# Modelling a nanobody against a Hymenobacteraceae ArsR family transcriptional regulator

Target sequence: MAKESRILKALYTLATGHGNPLEARINPVEISKQTPGLSLGEVEQEIRDLDLKKWVVMERSDTLDMYCRFTPVGLQEAEKYAS

Starting nanobody, numbered sequentially along the chain: EVQLQASGGGFVQPGGSLRLSCAASGATGNVDQNGWFRQAPGKEREFVSAILLSPRITHYYADSVKGRFTISRDNSKNTVYLQMNSLRAEDTATYYCAWRLADSSGEVRIYWGQGTQVTVSS

This is the structural model for those sequences.
């Protein structure tokens, strides 16, 4: 399974576990725990690529951590990998 | 345990330059990101710049500082720098450095310096 689809599946699982998936702010550390074989840096880079595609939004915090959440389009696309 | 010491702040006129330093002591072998943040009185702390070390070295800057500030790192001194040129009054703030360490399991720890004051005024 490609890195992108593994990350989308993990993100989908985490977001749907948090009430409204479109408002779930997901820490890439949590995604990394569900994607063995990918470093945190690799996970974060894939999420930046998804942000460029407008499937997720990366949000900078007041720390070095960044969070991501689905756009409506990204959530719909991610459902294809979760089923 | 990691301890960070930020320094290099001071008083400078508009258009001037300052170089901030952030030296680390302790076990820093797992560092994967360094950054600078700032906070003016009555405002929320805001992002200034970061250097990502993995998977490859990448530099980020807040829009308000692009072209004027440069982040750099000297691995041999365990020190990160912020070169600030063309300073403006709105750059007046306490500047904080932050270091992110990530272990092999992907867990992270963020360490903060005490802050160093930058005052830009005529």
């Amino acid at each position: 399974m490609a890195k992108e689809s593994r990350i989308l599946k993990a993100l989908y699982t985490l977001a749907t576990g948090h009430g409204n998936p479109l408002e779930a702010r997901i820490n890439p550390v949590e995604i990394s725990k569900q994607t063995p074989g990918l470093s945190l840096g690799e996970v974060e880079q894939e999420i930046r690529d998804l942000d460029l595609k407008k499937w997720v939004v990366m949000e900078r915090s007041d720390t070095l951590d960044m969070y991501c959440r689905f756009t409506p389009v990204g959530l719909q696309e991610a459902e294809k990998y979760a089923s | 345990e990691v301890q960070l010491q930020a320094s290099g702040g001071g008083f400078v006129q508009p258009g001037g330059s300052l170089r901030l330093s952030c030296a680390a002591s302790g076990a820093t072998g797992n560092v994967d990101q360094n950054g600078w943040f700032r906070q003016a009185p009555g405002k929320e702390r805001e992002f200034v710049s970061a250097i990502l070390l993995s998977p490859r070295i990448t530099h980020y800057y807040a829009d308000s500082v692009k072209g004027r500030f440069t982040i750099s790192r000297d691995n041999s001194k365990n020190t990160v720098y912020l070169q600030m040129n063309s300073l403006r009054a709105e750059d007046t703030a306490t500047y904080y450095c932050a270091w992110r360490l990530a272990d092999s399991s992907g867990e992270v720890r963020i360490y903060w310096g005490q802050g160093t004051q930058v005052t830009v005024s005529s």

All the complexes described here were modelled, and the binding outcomes drawn from them are predictions rather than measurements.

## Round 1: G35S+A98V+I110E

G35S+A98V+I110E came out far behind the starting design in the prediction. All of these binder positions had bordered the target's L64: A98 and I110 in CDR3 lay against it, while G35 in CDR1 only grazed it. The variant could not be placed reliably, so crowding the leucine or bringing a charge beside it remained only possible causes. The starting design stayed the incumbent.

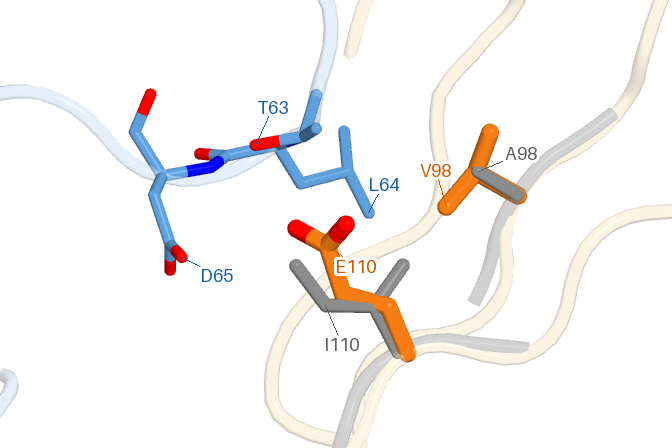
I110E and A98V overlaid on the earlier pose near target T63, L64 and D65, with old side chains gray, new ones orange and target residues blue. The close-ups each come from a single predicted structure, whose polar contacts are dashed; the text counts only contacts that most of the models share.

## Round 2: V108Y

V108Y left predicted affinity about the same and was not kept. The CDR3 valine had rested against the target's V29, whereas the tyrosine reached L40. Binder R100 also exchanged its contact with target L64 for one with L40 and gained a salt bridge to D65. Trading one hydrophobic partner for another apparently brought no net benefit.

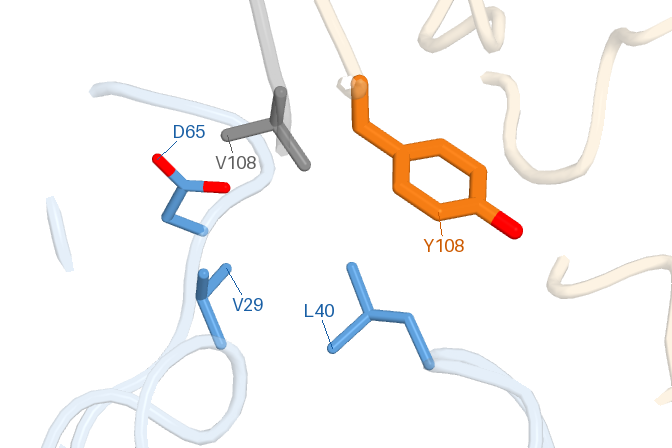
V108Y with target V29, L40 and D65.

## Round 3: Q33Y+A102L+V108N

Q33Y+A102L+V108N was expected to reduce affinity sharply. In the incumbent, Q33 in CDR1 lay against the target's L64, while in CDR3, A102 brushed L40 and V108 met V29. The substitutions added bulk at 33 and 102 and made 108 polar, but without a dependable complex none could be singled out.

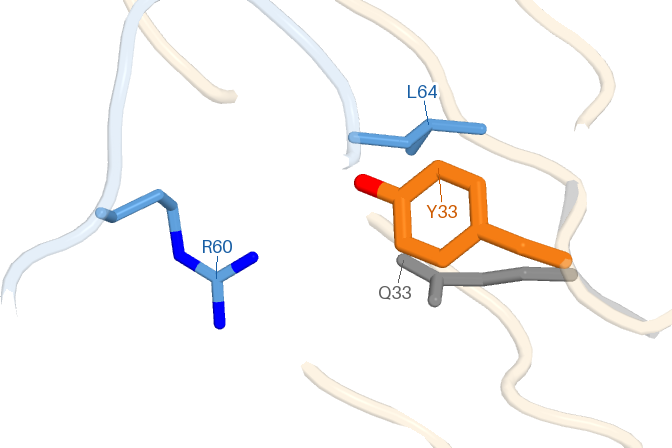
Q33Y superimposed on the earlier pose, beside target R60 and L64.

## Round 4: G35Q

On its own, G35Q fell far behind in the prediction, and no convincing binding mode emerged. The glycine had hardly contacted the target's L64, yet having no side chain may have been its contribution. A glutamine plausibly filled space that the leucine needed.

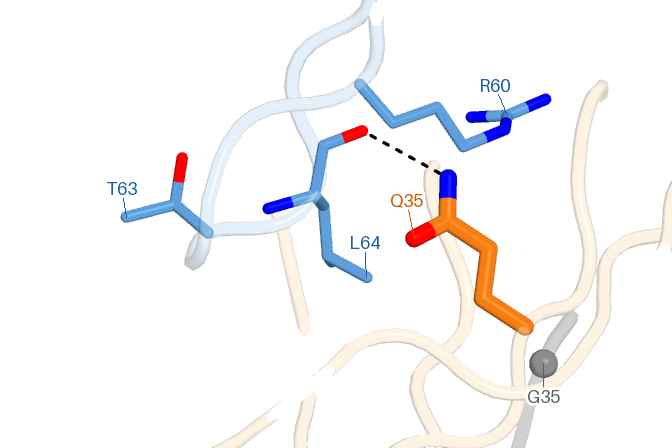
G35Q with target R60, T63 and L64.

## Round 5: G35S+P55E+A98G

A large loss of affinity was predicted for G35S+P55E+A98G, whose placement was uncertain. Near the target's L64, it added a side chain at binder position 35 and removed the contacting methyl group at 98. It also put an acid in CDR2, where P55 had lain against G41 and Q45 of a glutamate-rich target helix. Any of these could have hurt.

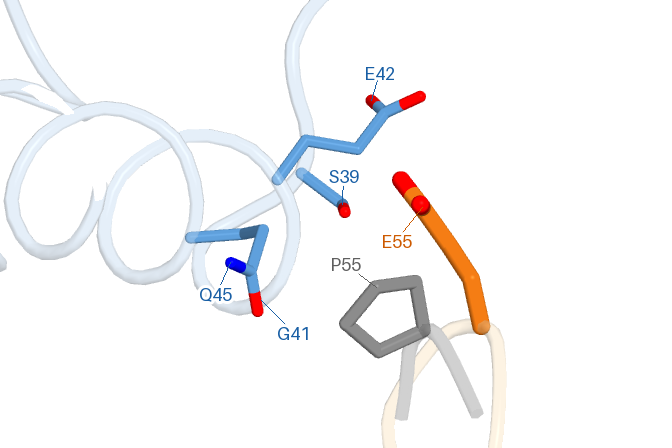
P55E laid onto the earlier pose, with target S39, G41, E42 and Q45.

## Round 6: I110T

I110T was enough to put the design far behind in the prediction. The isoleucine had flanked the target's L64, and the smaller, more polar threonine gave no trustworthy complex. Threonine was perhaps too short to cover the leucine or to make a useful contact in its place.

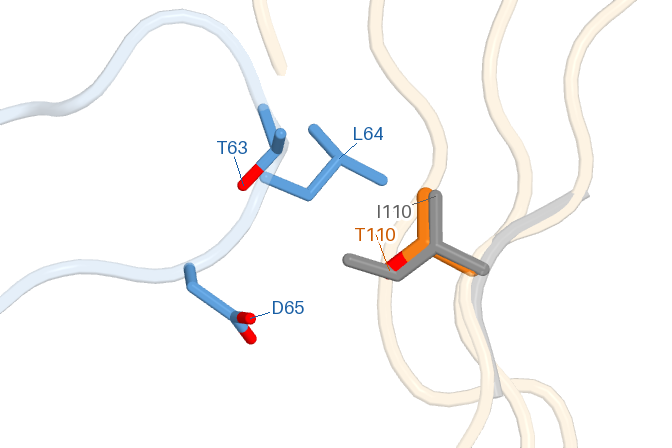
I110T overlaid on the earlier pose near target T63, L64 and D65.

## Round 7: G35M

G35M was expected to reduce affinity greatly, again with no settled position on the target. Methionine would ordinarily suit a neighbour like the target's L64, but it fared as poorly as glutamine. That pointed to a shortage of room at binder position 35, whatever the polarity.

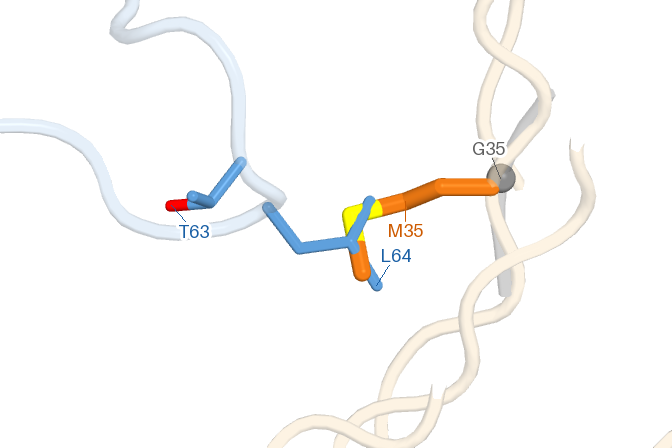
G35M on the earlier pose, with target T63 and L64.

## Round 8: D32S+S54R+E107D

The prediction placed D32S+S54R+E107D far behind the incumbent. Binder D32 and S54 had only skimmed the target's L40 and G41, respectively, while E107 in CDR3 formed a salt bridge with K33. A bulky arginine might have crowded the helix, or the shorter acid missed the lysine, but the model was too uncertain to say.

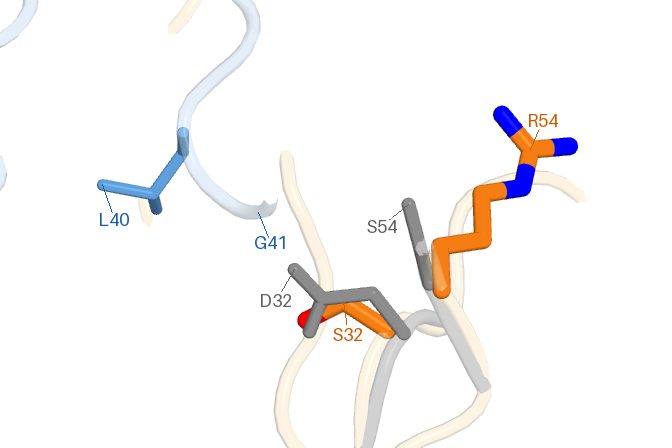
S54R and D32S superimposed on the earlier pose, near target L40 and G41.

## Round 9: R100Q

With R100Q, predicted affinity dropped steeply and the complex became unreliable. This CDR3 arginine had paired its charged tip with the target's E44 while also lying against L64. Glutamine is shorter and neutral, so the result suggested that reach, positive charge or both mattered on this acidic surface.

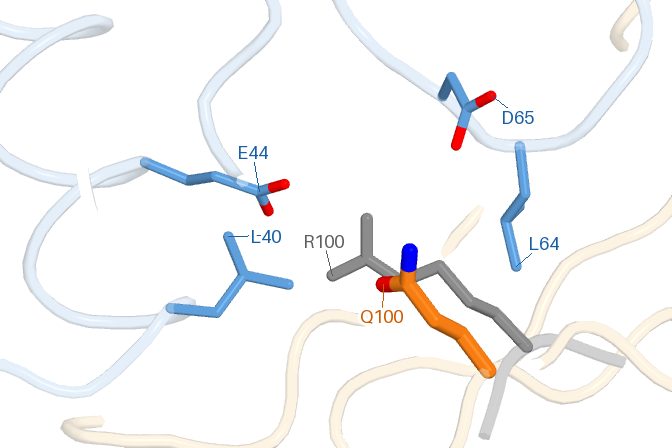
R100Q with target L40, E44, L64 and D65.

## Round 10: L52D+P55H+I110K

L52D+P55H+I110K came out behind in the prediction. In CDR2, L52 had grazed the target's R48 and P55 had met G41 and Q45, while I110 in CDR3 bordered L64. Each nonpolar side chain became polar or charged. An aspartate near target R48 and a lysine near D65 looked complementary, but no credible complex supported either pairing.

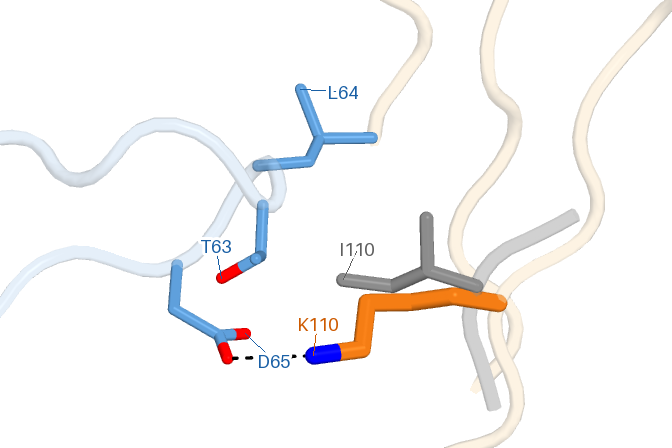
I110K with target T63, L64 and D65.

## Round 11: N34Y

N34Y made no appreciable difference to predicted affinity, and the incumbent stood. Asparagine and tyrosine alike made only marginal contact with the target's L64. Unlike its CDR1 neighbour G35, this position accepted a large side chain, probably because it pointed away from the interface.

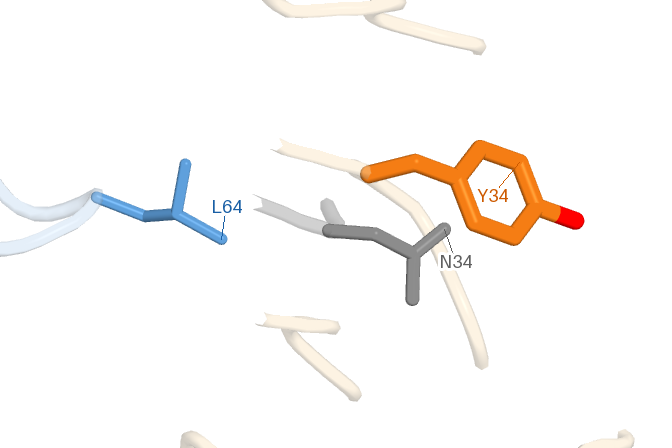
N34Y with target L64.

## Round 12: E107Q

E107Q finished level with the incumbent in the prediction and was not retained. The salt bridge to the target's K33 gave way to a glancing contact. The pair therefore seemed dispensable, as salt bridges exposed to water often are.

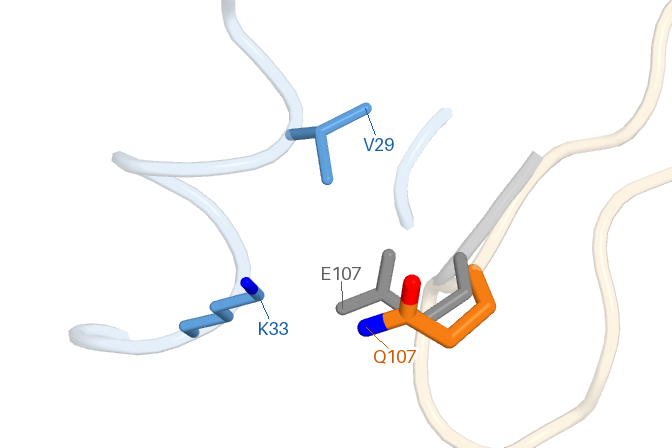
E107Q with target V29 and K33.

## Round 13: P55R

P55R was expected to reduce affinity. The proline's contacts with the target's G41 and Q45 disappeared, and the arginine ended up near the like charge of K3. Elsewhere, binder Q33 gained a hydrogen bond to the backbone of target L64, R56 a salt bridge to D49, and T58 a contact with R48. These gains apparently did not offset the repulsion and lost packing.

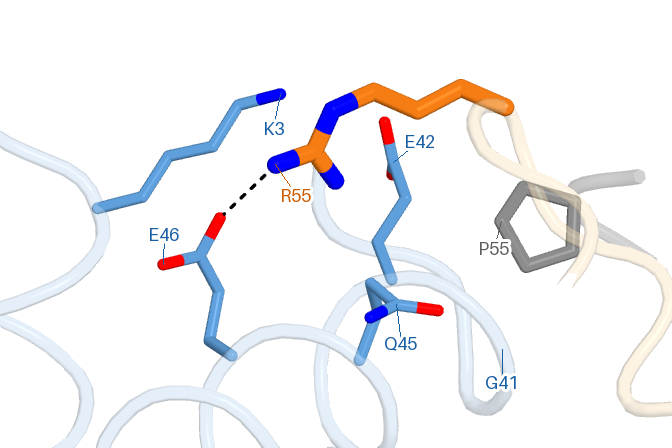
P55R with target K3, G41, E42, Q45 and E46.

## Round 14: A102V

A102V came out ahead in the prediction and became the incumbent. Like the alanine, the valine made only light contact with the target's L40, but binder R100 now lay against that leucine too. The branched side chain may have steadied CDR3, although its own contacts did not explain the gain.

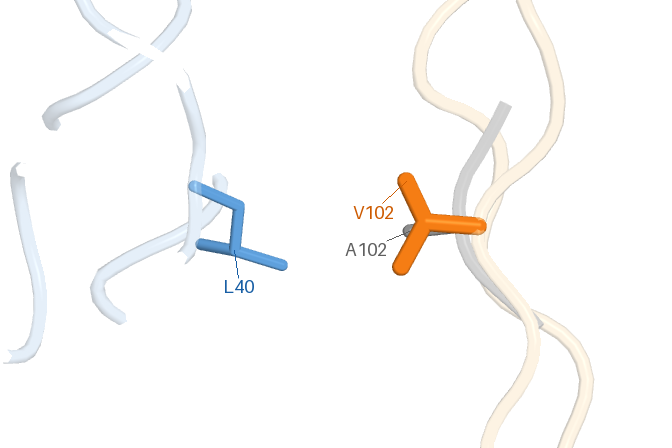
A102V with target L40.

## Round 15: A50T+L52W+R100K

Added to the new incumbent, A50T+L52W+R100K was expected to reduce affinity substantially. In CDR2, T50 brushed the target's R60 and L64, and W52 spread across E44, R48, M58 and M66. K100 kept the arginine's contacts with target E44 and L64 but lost L40.

In the binder's framework, Y60 gained a contact with target R60, while R45 lost both its salt bridge and its backbone hydrogen bond to D62. The tryptophan may have shifted the binder at the expense of those interactions, though its effect was not isolated.

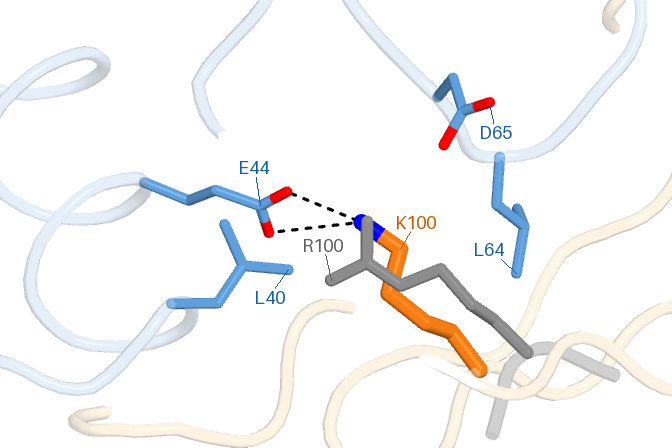
R100K with target L40, E44, L64 and D65.

## Round 16: I110H

I110H was expected to enhance affinity, and it joined A102V in the incumbent. Where isoleucine had contacted the target's L64, histidine lay against T63 and hydrogen-bonded to D65 in the same loop. Its ring seemed to offer both a packing surface and a polar group long enough to reach the aspartate, a combination threonine had lacked.

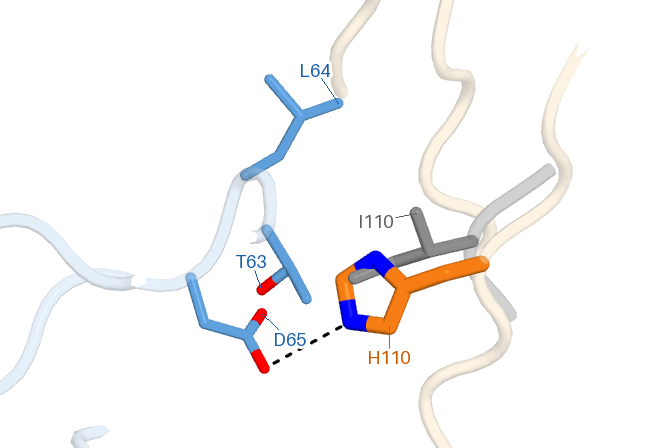
I110H with target T63, L64 and D65.

## Round 17: G35L+R56Y+H110Y

G35L+R56Y+H110Y trailed the incumbent by a wide margin in the prediction. L35 grazed the target's R60 instead of L64, and Y56 in CDR2 made fuller contact with Q45 than the arginine had. Y110 gave up target T63 and D65 to lie against L64 and hydrogen-bond to its backbone.

Binder Q33 lost target L64 as framework W112 gained it, and framework F37 left D62 and T63 for R60. The target loop thus appeared to have been reseated. Earlier results made G35L a likely contributor, but the lost hydrogen bond to D65 could also have mattered.

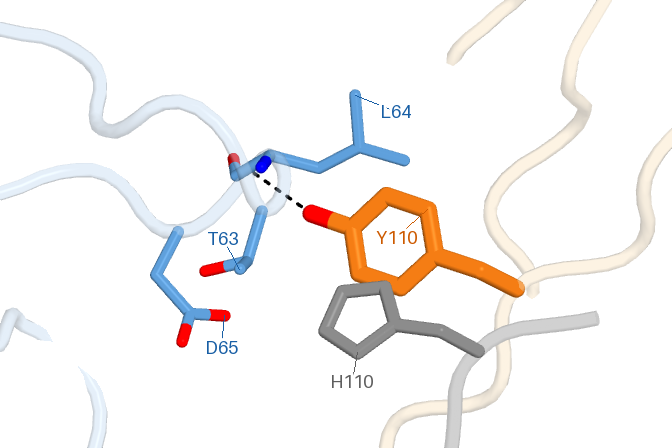
H110Y with target T63, L64 and D65.

## Round 18: S54Y+A98M+R100Y

For S54Y+A98M+R100Y, the prediction was a large reduction in affinity, with no well-defined complex. Binder S54 had skirted the target's S39 and G41, and A98 had sat against L64. R100 by now contacted both L40 and L64 and formed salt bridges with E44 and D65. Tyrosine could not reproduce that charge pairing, and the added bulk at 54 and 98 may have compounded the loss.

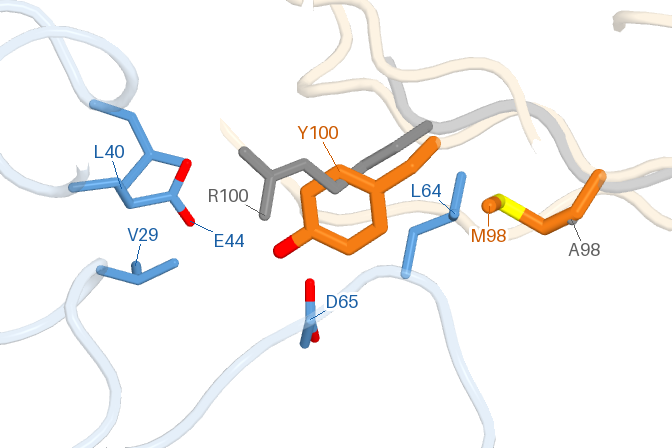
R100Y and A98M overlaid on the earlier pose, with target V29, L40, E44, L64 and D65.

## Round 19: D32N+L52V+P55I

D32N+L52V+P55I moved ahead in the prediction and became the incumbent. In the preceding model, D32 in CDR1 had sat close to the target's E44, and asparagine removed that pairing of like charges. V52 lay against target R48, which the leucine had only grazed. I55 preserved the contacts that proline had been making with G41, E42 and Q45.

Binder Q33 also gained hydrogen bonds to target R60 and the L64 backbone, and R56 formed a salt bridge with D49. Similar gains had accompanied P55R, so they may have helped here because the helix stayed covered and no repulsion was introduced. No single substitution could be credited.

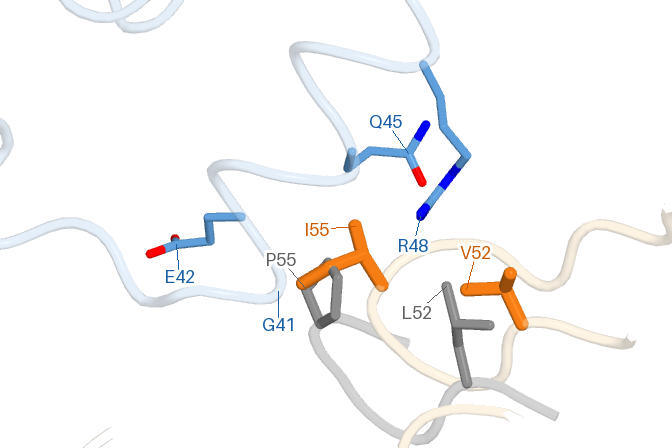
P55I and L52V with target G41, E42, Q45 and R48.

## The best design and what the target favors

The best design carried D32N+L52V+P55I+A102V+I110H. It came out far ahead of the start in the prediction, with a confidently modelled interface.

Final sequence: EVQLQASGGGFVQPGGSLRLSCAASGATGNVNQNGWFRQAPGKEREFVSAIVLSIRITHYYADSVKGRFTISRDNSKNTVYLQMNSLRAEDTATYYCAWRLVDSSGEVRHYWGQGTQVTVSS

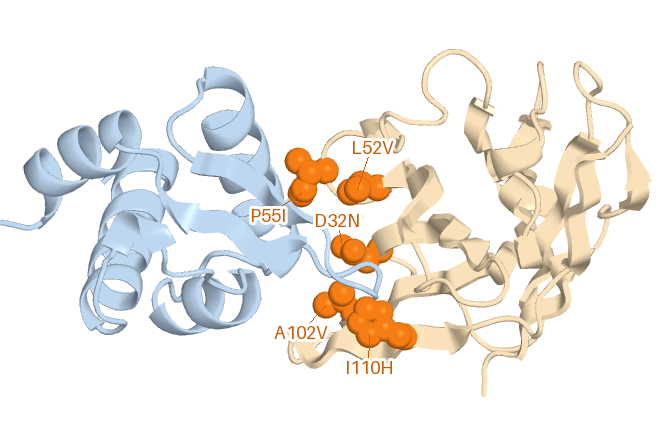
The whole final complex, with the target pale blue, the binder pale orange and side chains that differ from the start as orange spheres.

The predictions favored a close fit around the target's D62–D65 loop. Binder Q33, F37, A98, R100 and H110 surrounded L64, while W112 covered T63 and R45 hydrogen-bonded to the D62 backbone. Glycine was preferred at 35, apparently to leave room. Alanine remained the best-supported choice at 98, although alternatives were tested only in combination. Histidine at 110 and arginine at 100 suited the loop's mixture of nonpolar surface and acid, both reaching target D65, with the arginine also bridging to E44.

Along the target's helix from L40 to D49, the models favored modest aliphatic side chains: binder V102 against L40, I55 against G41, E42 and Q45, and V52 against R48. The best design also had a neutral residue at 32 near target E44 and an arginine at 56 facing D49. Binder positions 34, 107 and 108 tolerated the single substitutions tried, without predicted benefit.

The predictions argued against adding a side chain at binder position 35, removing the charge at 100, shortening 110 to threonine, or placing arginine at 55 near the target's K3. They also gave no support to bulky additions that came with a loosened hold on the target's loop.